Side-chain edits in a minibinder against a Prevotellaceae lipocalin-like protein

The target was a lipocalin-like domain-containing protein from Prevotellaceae.

Target sequence: MKRWFLSILLTLACTCTWAQNTNEPFKGHLYNKEYKVYLHINFYQNNILIPGQELFGQVAGYFGADLDSRKWIFTNVTLKDNHTAALLVTNDYGSEDLEATLTAQPDGTFVFEQGKGSTIKFAIQRKWQKMPRRLVFVKQ

Starting binder sequence: PEEELRRLVEEMDFSEEQKAKLFEIVLKGSERVIELAKEQNLPEEESVEAFNNGARVKIKQKLGELTPEELEKAVEKFVEFFKRQIQ

This is the structural model for those sequences.
């Protein structure tokens, strides 16, 4: 039983690991050095906990900044294919919303593009700083 | 408290599935924020803000089909409920 069960688990784990680890670009921490902003995501398990807001449970991920504690939350994700995800985004007050996409590029970078709705912004040095409509992230 | 929330949700113009999700979100959220407020001795205003923000985000996540107007009306009633629980 243990050997048979271990063989089945190893086969399933290898299959799941292969599909999740080698073809799962939308899992991890992505960083943009220019703006000092990041994405923390898992679009396959939707199991991300937001620091300081764990009381309301798991999400698909969030867009954060090194210099501001605010988060923009990915409330819903639709995987269009292995390289493209459509996102619904809200701020951590639940007062602003936008559509966005995250695209995994052939060169290993990720393009985040803001669509309809609000513009992602952070309070940096007591000023609202809006993020560009298009940002490039690298996996860390 | 739980019975009060159940009656509040039943009066709302939502489907039974939506009502069940709203009830769970608000019940669990209010209990967790009340616990946090006691542990950290939070002022009432901070507790209400924490509940409001968390409820909005979670309702959008679980009931993405709600219009902004439906969301605002529901959250307003839930914030009033929450305020009664912390008094």
């Amino acid at each position: 039983m243990k050997r048979w069960f271990l063989s089945i688990l190893l086969t399933l784990a290898c299959t799941c690991t292969w599909a999740q680890n080698t073809n799962e670009p939308f899992k991890g921490h992505l960083y943009n050095k220019e703006y000092k902003v990041y994405l923390h995501i898992n679009f396959y398990q939707n199991n991300i906990l937001i620091p300081g807001q764990e009381l309301f449970g798991q999400v698909a991920g969030y867009f954060g900044a090194d210099l501001d504690s605010r988060k923009w939350i990915f409330t819903n994700v639709t995987l269009k294919d292995n390289h493209t995800a459509a996102l619904l985004v809200t701020n951590d007050y639940g007062s602003e919303d936008l559509e966005a996409t995250l695209t995994a590029q052939p060169d290993g970078t990720f393009v985040f593009e803001q669509g309809k709705g609000s513009t992602i912004k952070f309070a940096i040095q007591r000023k609202w700083q809006k993020m560009p409509r298009r940002l490039v992230f690298v996996k860390q | 408290p739980e019975e009060e929330l159940r009656r509040l949700v039943e009066e709302m113009d939502f489907s039974e599935e939506q009502k069940a999700k709203l009830f769970e979100i608000v019940l669990k959220g209010s209990e967790r924020v009340i616990e946090l407020a006691k542990e950290q001795n939070l002022p009432e205003e901070e507790s209400v803000e924490a509940f409001n923000n968390g409820a909005r985000v979670k309702i959008k996540q679980k009931l993405g089909e709600l219009t902004p107007e439906e969301l605002e009306k529901a959250v307003e009633k839930f914030v009033e409920f929450f305020k009664r629980q912390i008094q």

Binding was never measured, and every structure and effect described here came from a model that predicts structures.

Design 1. Leu36Tyr, in the binder's second helix, replaced a leucine that rested against target Leu55. Predicted binding was unchanged, and the starting sequence remained the working design. The tyrosine also lay against Leu55. Elsewhere, binder Ala55 met target Phe56, and backbone hydrogen bonds linked binder Arg32 to target Leu55 and binder Gln61 to target Asn76, with no net benefit.

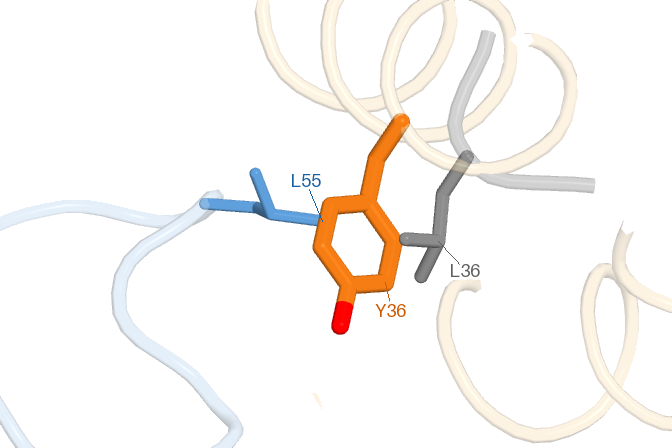
Leu36Tyr beside target Leu55, with the old side chain in gray, the new one in orange and the target in blue. Here and below, any dashes link polar atoms that lie close in one sampled model; only those that persist from model to model count as bonds in the text.

Design 2. Val33Tyr enlarged a second-helix residue that touched target Phe56. Predicted affinity held level, and the edit was not kept. The ring reached both Leu55 and Phe56 of the target, and binder Gln61 gained a backbone hydrogen bond to target Asn76. The site seemed to have room for bulk without needing it.

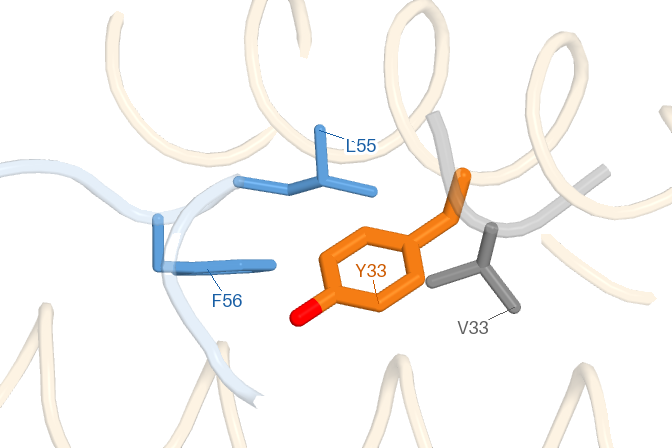
Val33Tyr with target Leu55 and Phe56.

Design 3. Arg32Tyr put an aromatic ring in place of a second-helix arginine that leaned on target Leu55. The edit was expected neither to help nor to hurt, and was set aside. Tyrosine kept that contact, and both touched and hydrogen-bonded to target Glu54, which may only have offset the loss of a positive charge near that acid.

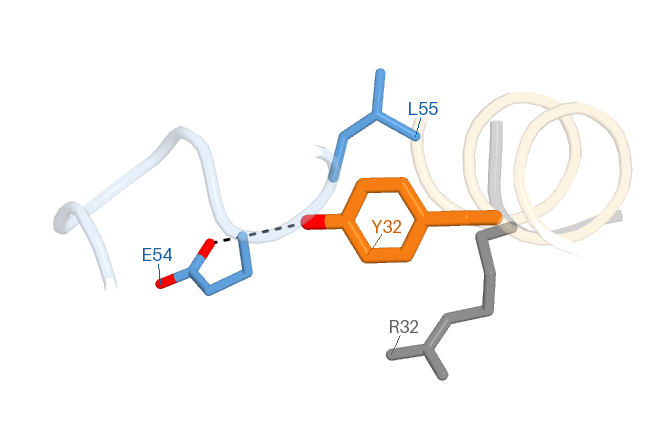
Arg32Tyr with target Glu54 and Leu55.

Design 4. Val57Gly removed a third-helix side chain that sat against Ile73, on a target strand. Predicted affinity fell steeply, so valine stayed. The binder could no longer be placed reliably on the target. Glycine probably left a hydrophobic gap, and its flexibility may also have weakened the helix.

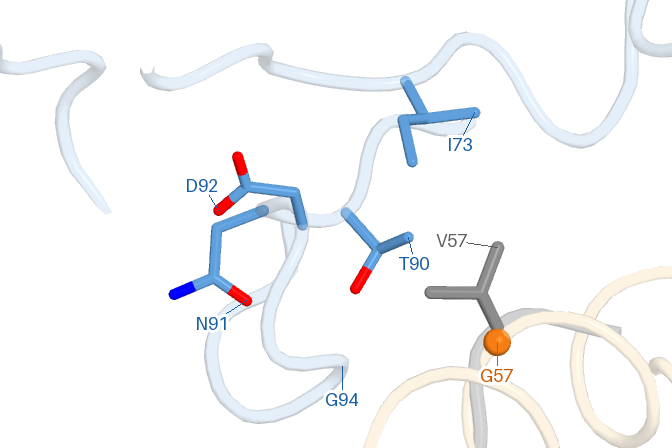
Val57Gly laid onto the working design's pose, near target Ile73, Thr90 and Gly94.

Design 5. Val57Glu exchanged the same valine, the partner of target Ile73, for an acid. This was predicted to destabilize the complex severely and was rejected. No trustworthy binding arrangement emerged, plausibly because a carboxylate is costly to strip of water in a space suited to a small nonpolar group.

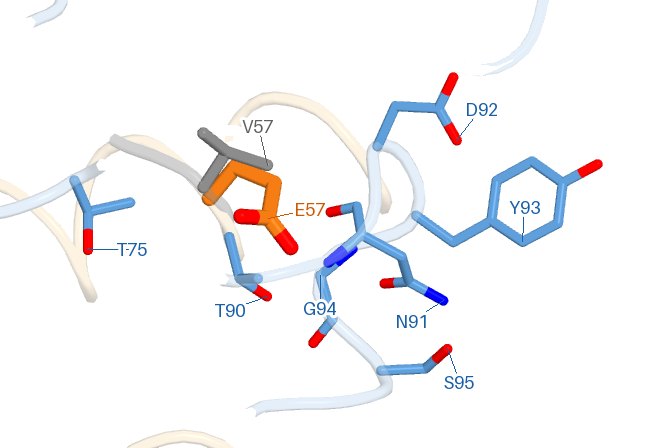
Val57Glu laid onto the working design's pose, near target Thr75, Thr90 and Asp92.

Design 6. Ala50Trp placed a large ring system in the third helix, where alanine had only grazed target Phe56. Predicted binding stayed about the same, and alanine was retained. Tryptophan settled against target Leu55, so covering that leucine was apparently not enough in itself.

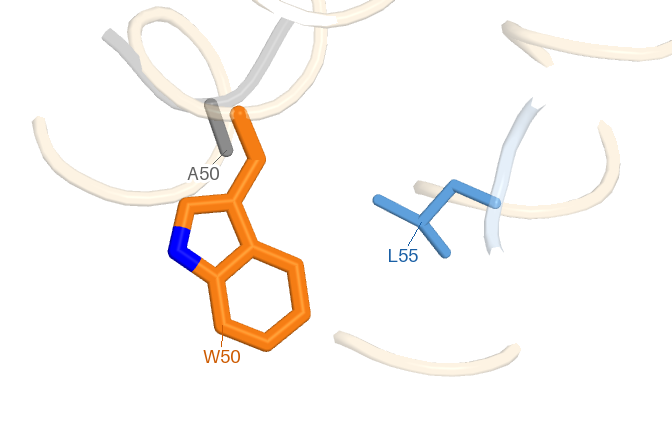
Ala50Trp with target Leu55.

Design 7. Arg56Val shortened a third-helix residue that lay across Gly94 in a target loop. The edit was expected to hurt and was dropped. The binder's position became uncertain. Valine may have been too short to reach the loop, and its branched side chain also suits a helix less well than arginine.

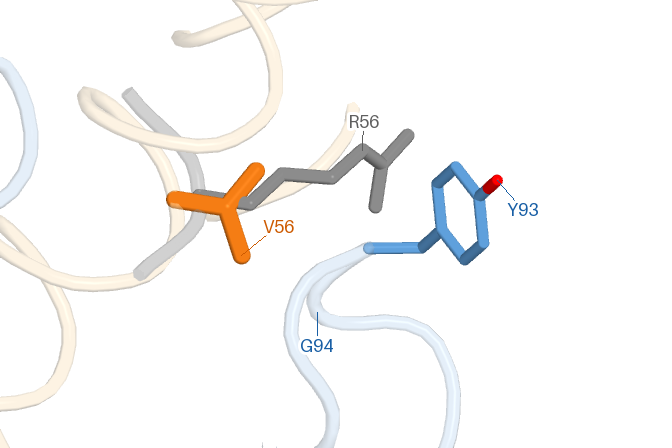
Arg56Val with target Tyr93 and Gly94.

Design 8. Gln61Leu replaced a third-helix glutamine that hydrogen-bonded to the backbone of target Gln58 and touched target Thr75. Predicted binding was reduced, and the working design stood. The model found no dependable pose. Leucine offers similar bulk without an amide, which suggested that the hydrogen bond mattered.

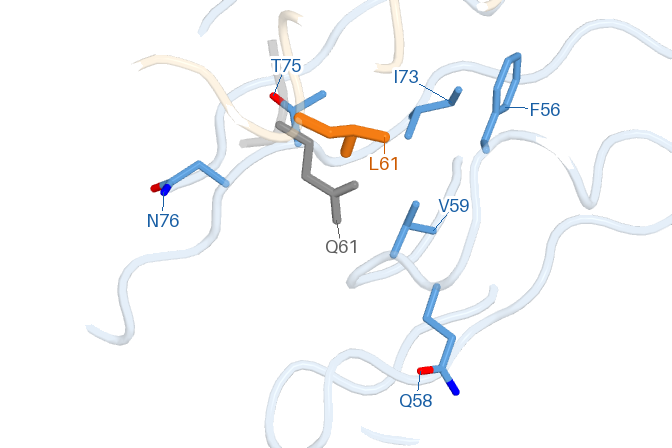
Gln61Leu with target Gln58, Thr75 and Asn76.

Design 9. Gln61Ala cut the same glutamine, which had bridged target Gln58 and Thr75, back to a methyl group. Predicted affinity fell, and glutamine was kept. The docking was again doubtful. Since neither a large nor a small nonpolar residue could stand in, the missing amide was the likeliest shared cause.

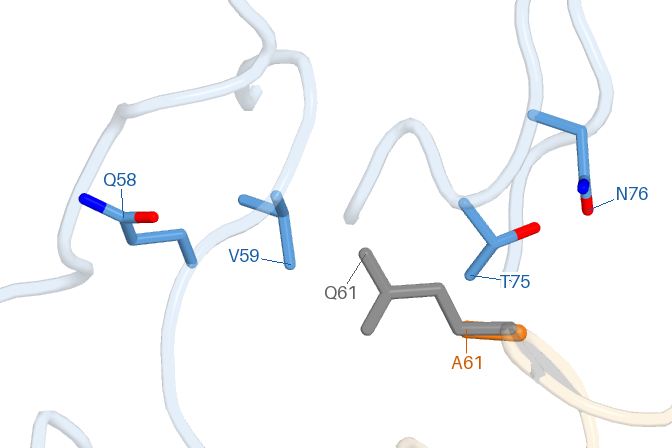
Gln61Ala laid onto the working design's pose, near target Gln58, Val59, Thr75 and Asn76.

Design 10. Ala55Met lengthened a third-helix residue at the fringe of contact with target Phe56. The complex was predicted to be about as stable as before, and the edit was not adopted. Methionine made fuller contact with the ring, but ordering its flexible chain may have cancelled the gain.

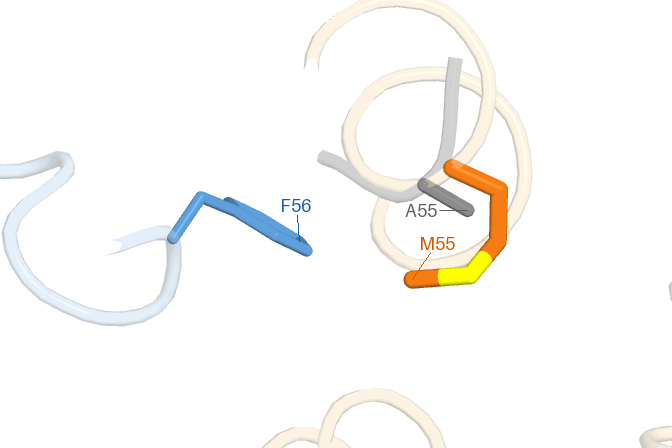
Ala55Met with target Phe56.

Design 11. Lys58Tyr altered a third-helix lysine that lay along target Phe56 and hydrogen-bonded to the backbone of target Phe56 and Gln58. Predicted binding was unchanged, so lysine remained. Tyrosine lost those bonds but covered target Phe56 and Gly57, in what looked like an even trade of polar bonding for surface contact.

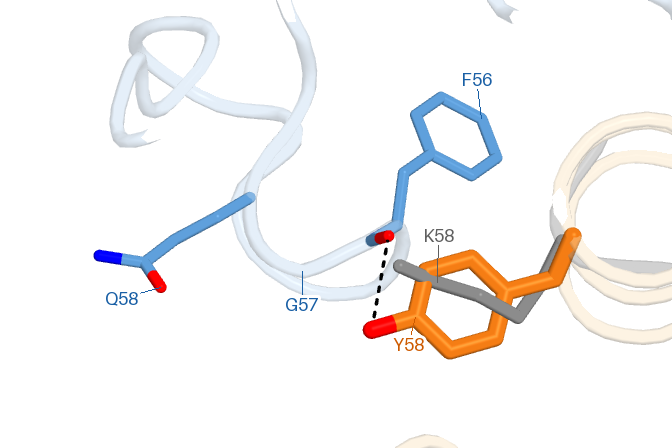
Lys58Tyr with target Phe56, Gly57 and Gln58.

Design 12. Lys60Leu replaced a third-helix lysine that formed a salt bridge with target Asp97 and hydrogen bonds to target Thr90 and the Gly94 backbone. The edit was predicted to destabilize the complex and was discarded. No well-defined pose remained. Leucine has neither a charge nor a side-chain donor, so it presumably left this polar cluster without a partner.

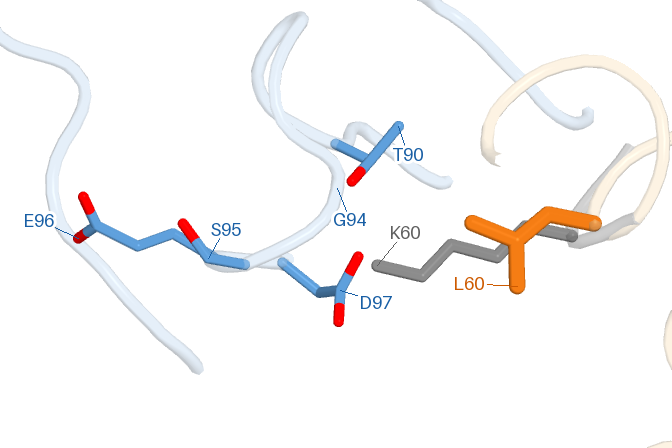
Lys60Leu with target Thr90, Gly94 and Asp97.

Design 13. Arg32Lys swapped one basic residue for another at the second-helix position touching target Leu55. Predicted affinity rose, and this became the working design. Lysine touched the same leucine, so the contacts did not explain the gain. As tyrosine had been neutral here, a slimmer positive side chain may simply have fitted better.

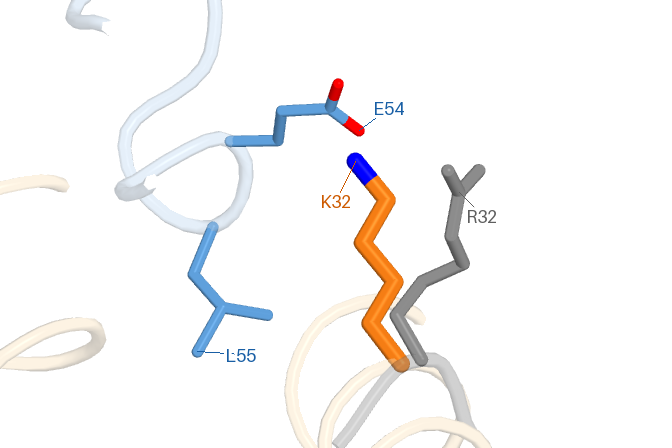
Arg32Lys with target Glu54 and Leu55.

Design 14. Gly54Tyr added a ring at a third-helix glycine that had scarcely reached target Phe56. Predicted binding was greatly improved, and the edit joined Lys32 in the working design. The tyrosine pressed against target Leu55. It probably buried nonpolar surface that glycine had left open, and replacing a flexible glycine may also have steadied the main binding helix.

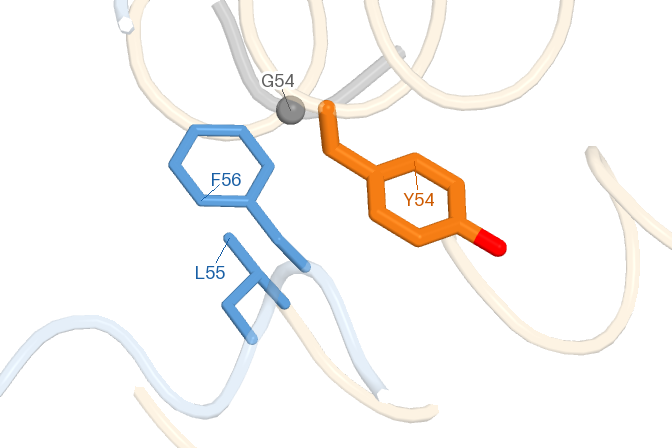
Gly54Tyr with target Leu55 and Phe56.

Design 15. Val75Ser changed a valine in the binder's fourth helix that had no lasting contact with the target. Predicted affinity fell sharply, and the edit was left out. Serine likewise made no stable contact, while binder Arg56 gained a hydrogen bond to the target Gly94 backbone and binder Lys60 settled against target Thr90. These gains did not account for the fall, which may have reflected poorer packing within the binder itself.

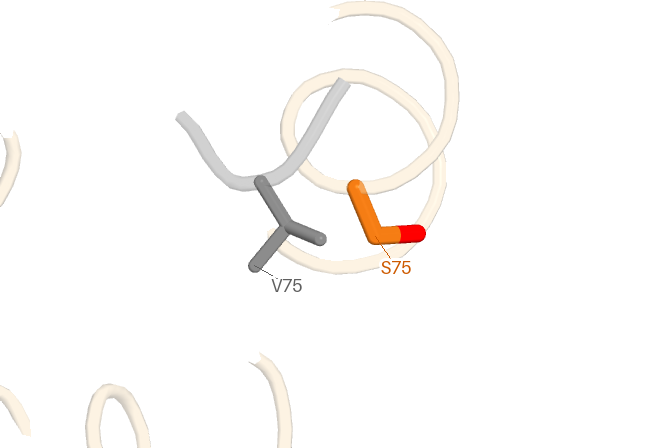
Val75Ser, with no target residue near enough to be drawn.

Design 16. Val57Phe enlarged the third-helix valine, which in the working design now touched target Phe56, Ile73 and Thr90. The edit was expected to hurt badly, and valine was retained. Phenylalanine kept those neighbors and added target Val59 and Thr75, but binder Lys58 lost its packing against target Phe56, and binder Gln61 its hydrogen bond to the target Gln58 backbone. The ring probably wedged the surfaces apart. Together with glycine and glutamate, it pointed to a site selective for both size and nonpolar character.

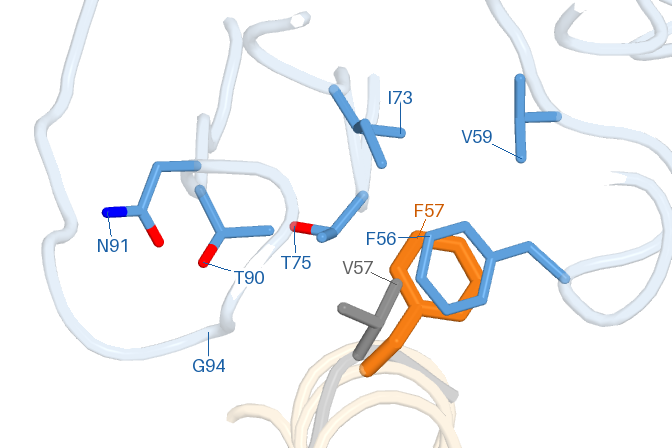
Val57Phe with target Phe56, Val59, Ile73, Thr75 and Thr90.

Design 17. Gly64Pro replaced a binder loop glycine that had no consistent partner on the target. The edit was predicted to stabilize the complex and entered the working design. Proline rested against Asn76 on a target strand, and its ring may also have held the loop in a shape suited to binding.

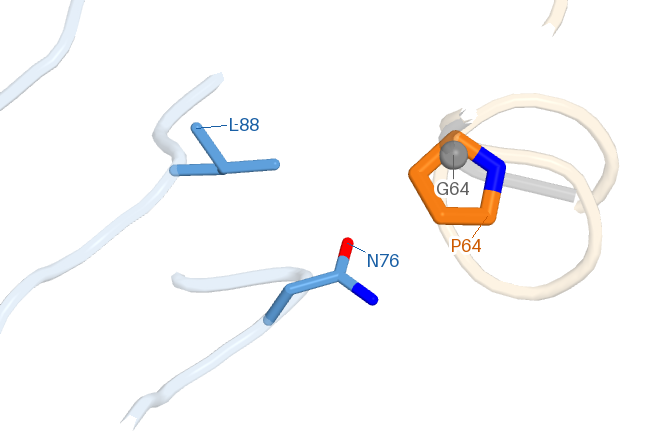
Gly64Pro with target Asn76 and Leu88.

The best design overall was Design 17, which combined Arg32Lys, Gly54Tyr and Gly64Pro. Its predicted binding was far better than that of the start, and its interface was modelled with confidence.

Final binder sequence: PEEELRRLVEEMDFSEEQKAKLFEIVLKGSEKVIELAKEQNLPEEESVEAFNNYARVKIKQKLPELTPEELEKAVEKFVEFFKRQIQ

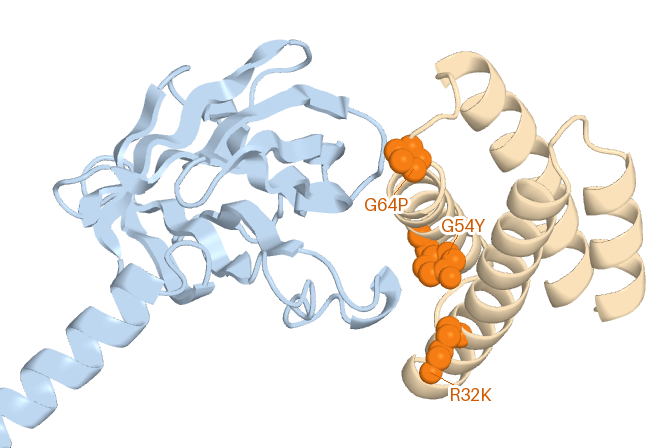
The whole final complex, with the target in pale blue, the binder in pale orange and the side chains from Arg32Lys, Gly54Tyr and Gly64Pro as orange spheres.

Against this target, the predictions favored an interface carried by the binder's third helix, with a compact nonpolar valine at position 57 fitted against target Phe56, Ile73 and Thr90. Around it they favored long polar side chains: Lys60 for target Asp97, Thr90 and the Gly94 backbone, Gln61 for the target Gln58 backbone and Thr75, and Arg56 across target Gly94. Binder position 58 accepted lysine or tyrosine against target Phe56, while binder Asn53 touched target Tyr93 but was never varied. Target Leu55 was best served by tyrosine at binder position 54 and lysine at 32, and target Asn76 by a loop proline at 64.

The predictions argued against removing, charging or enlarging the side chain at binder position 57, against nonpolar replacements at 56, 60 and 61, and against serine at 75, away from the interface. Aromatic rings at 32, 33, 36 and 50, or methionine at 55, were tolerated without benefit, so added contact alone was a poor guide to predicted affinity.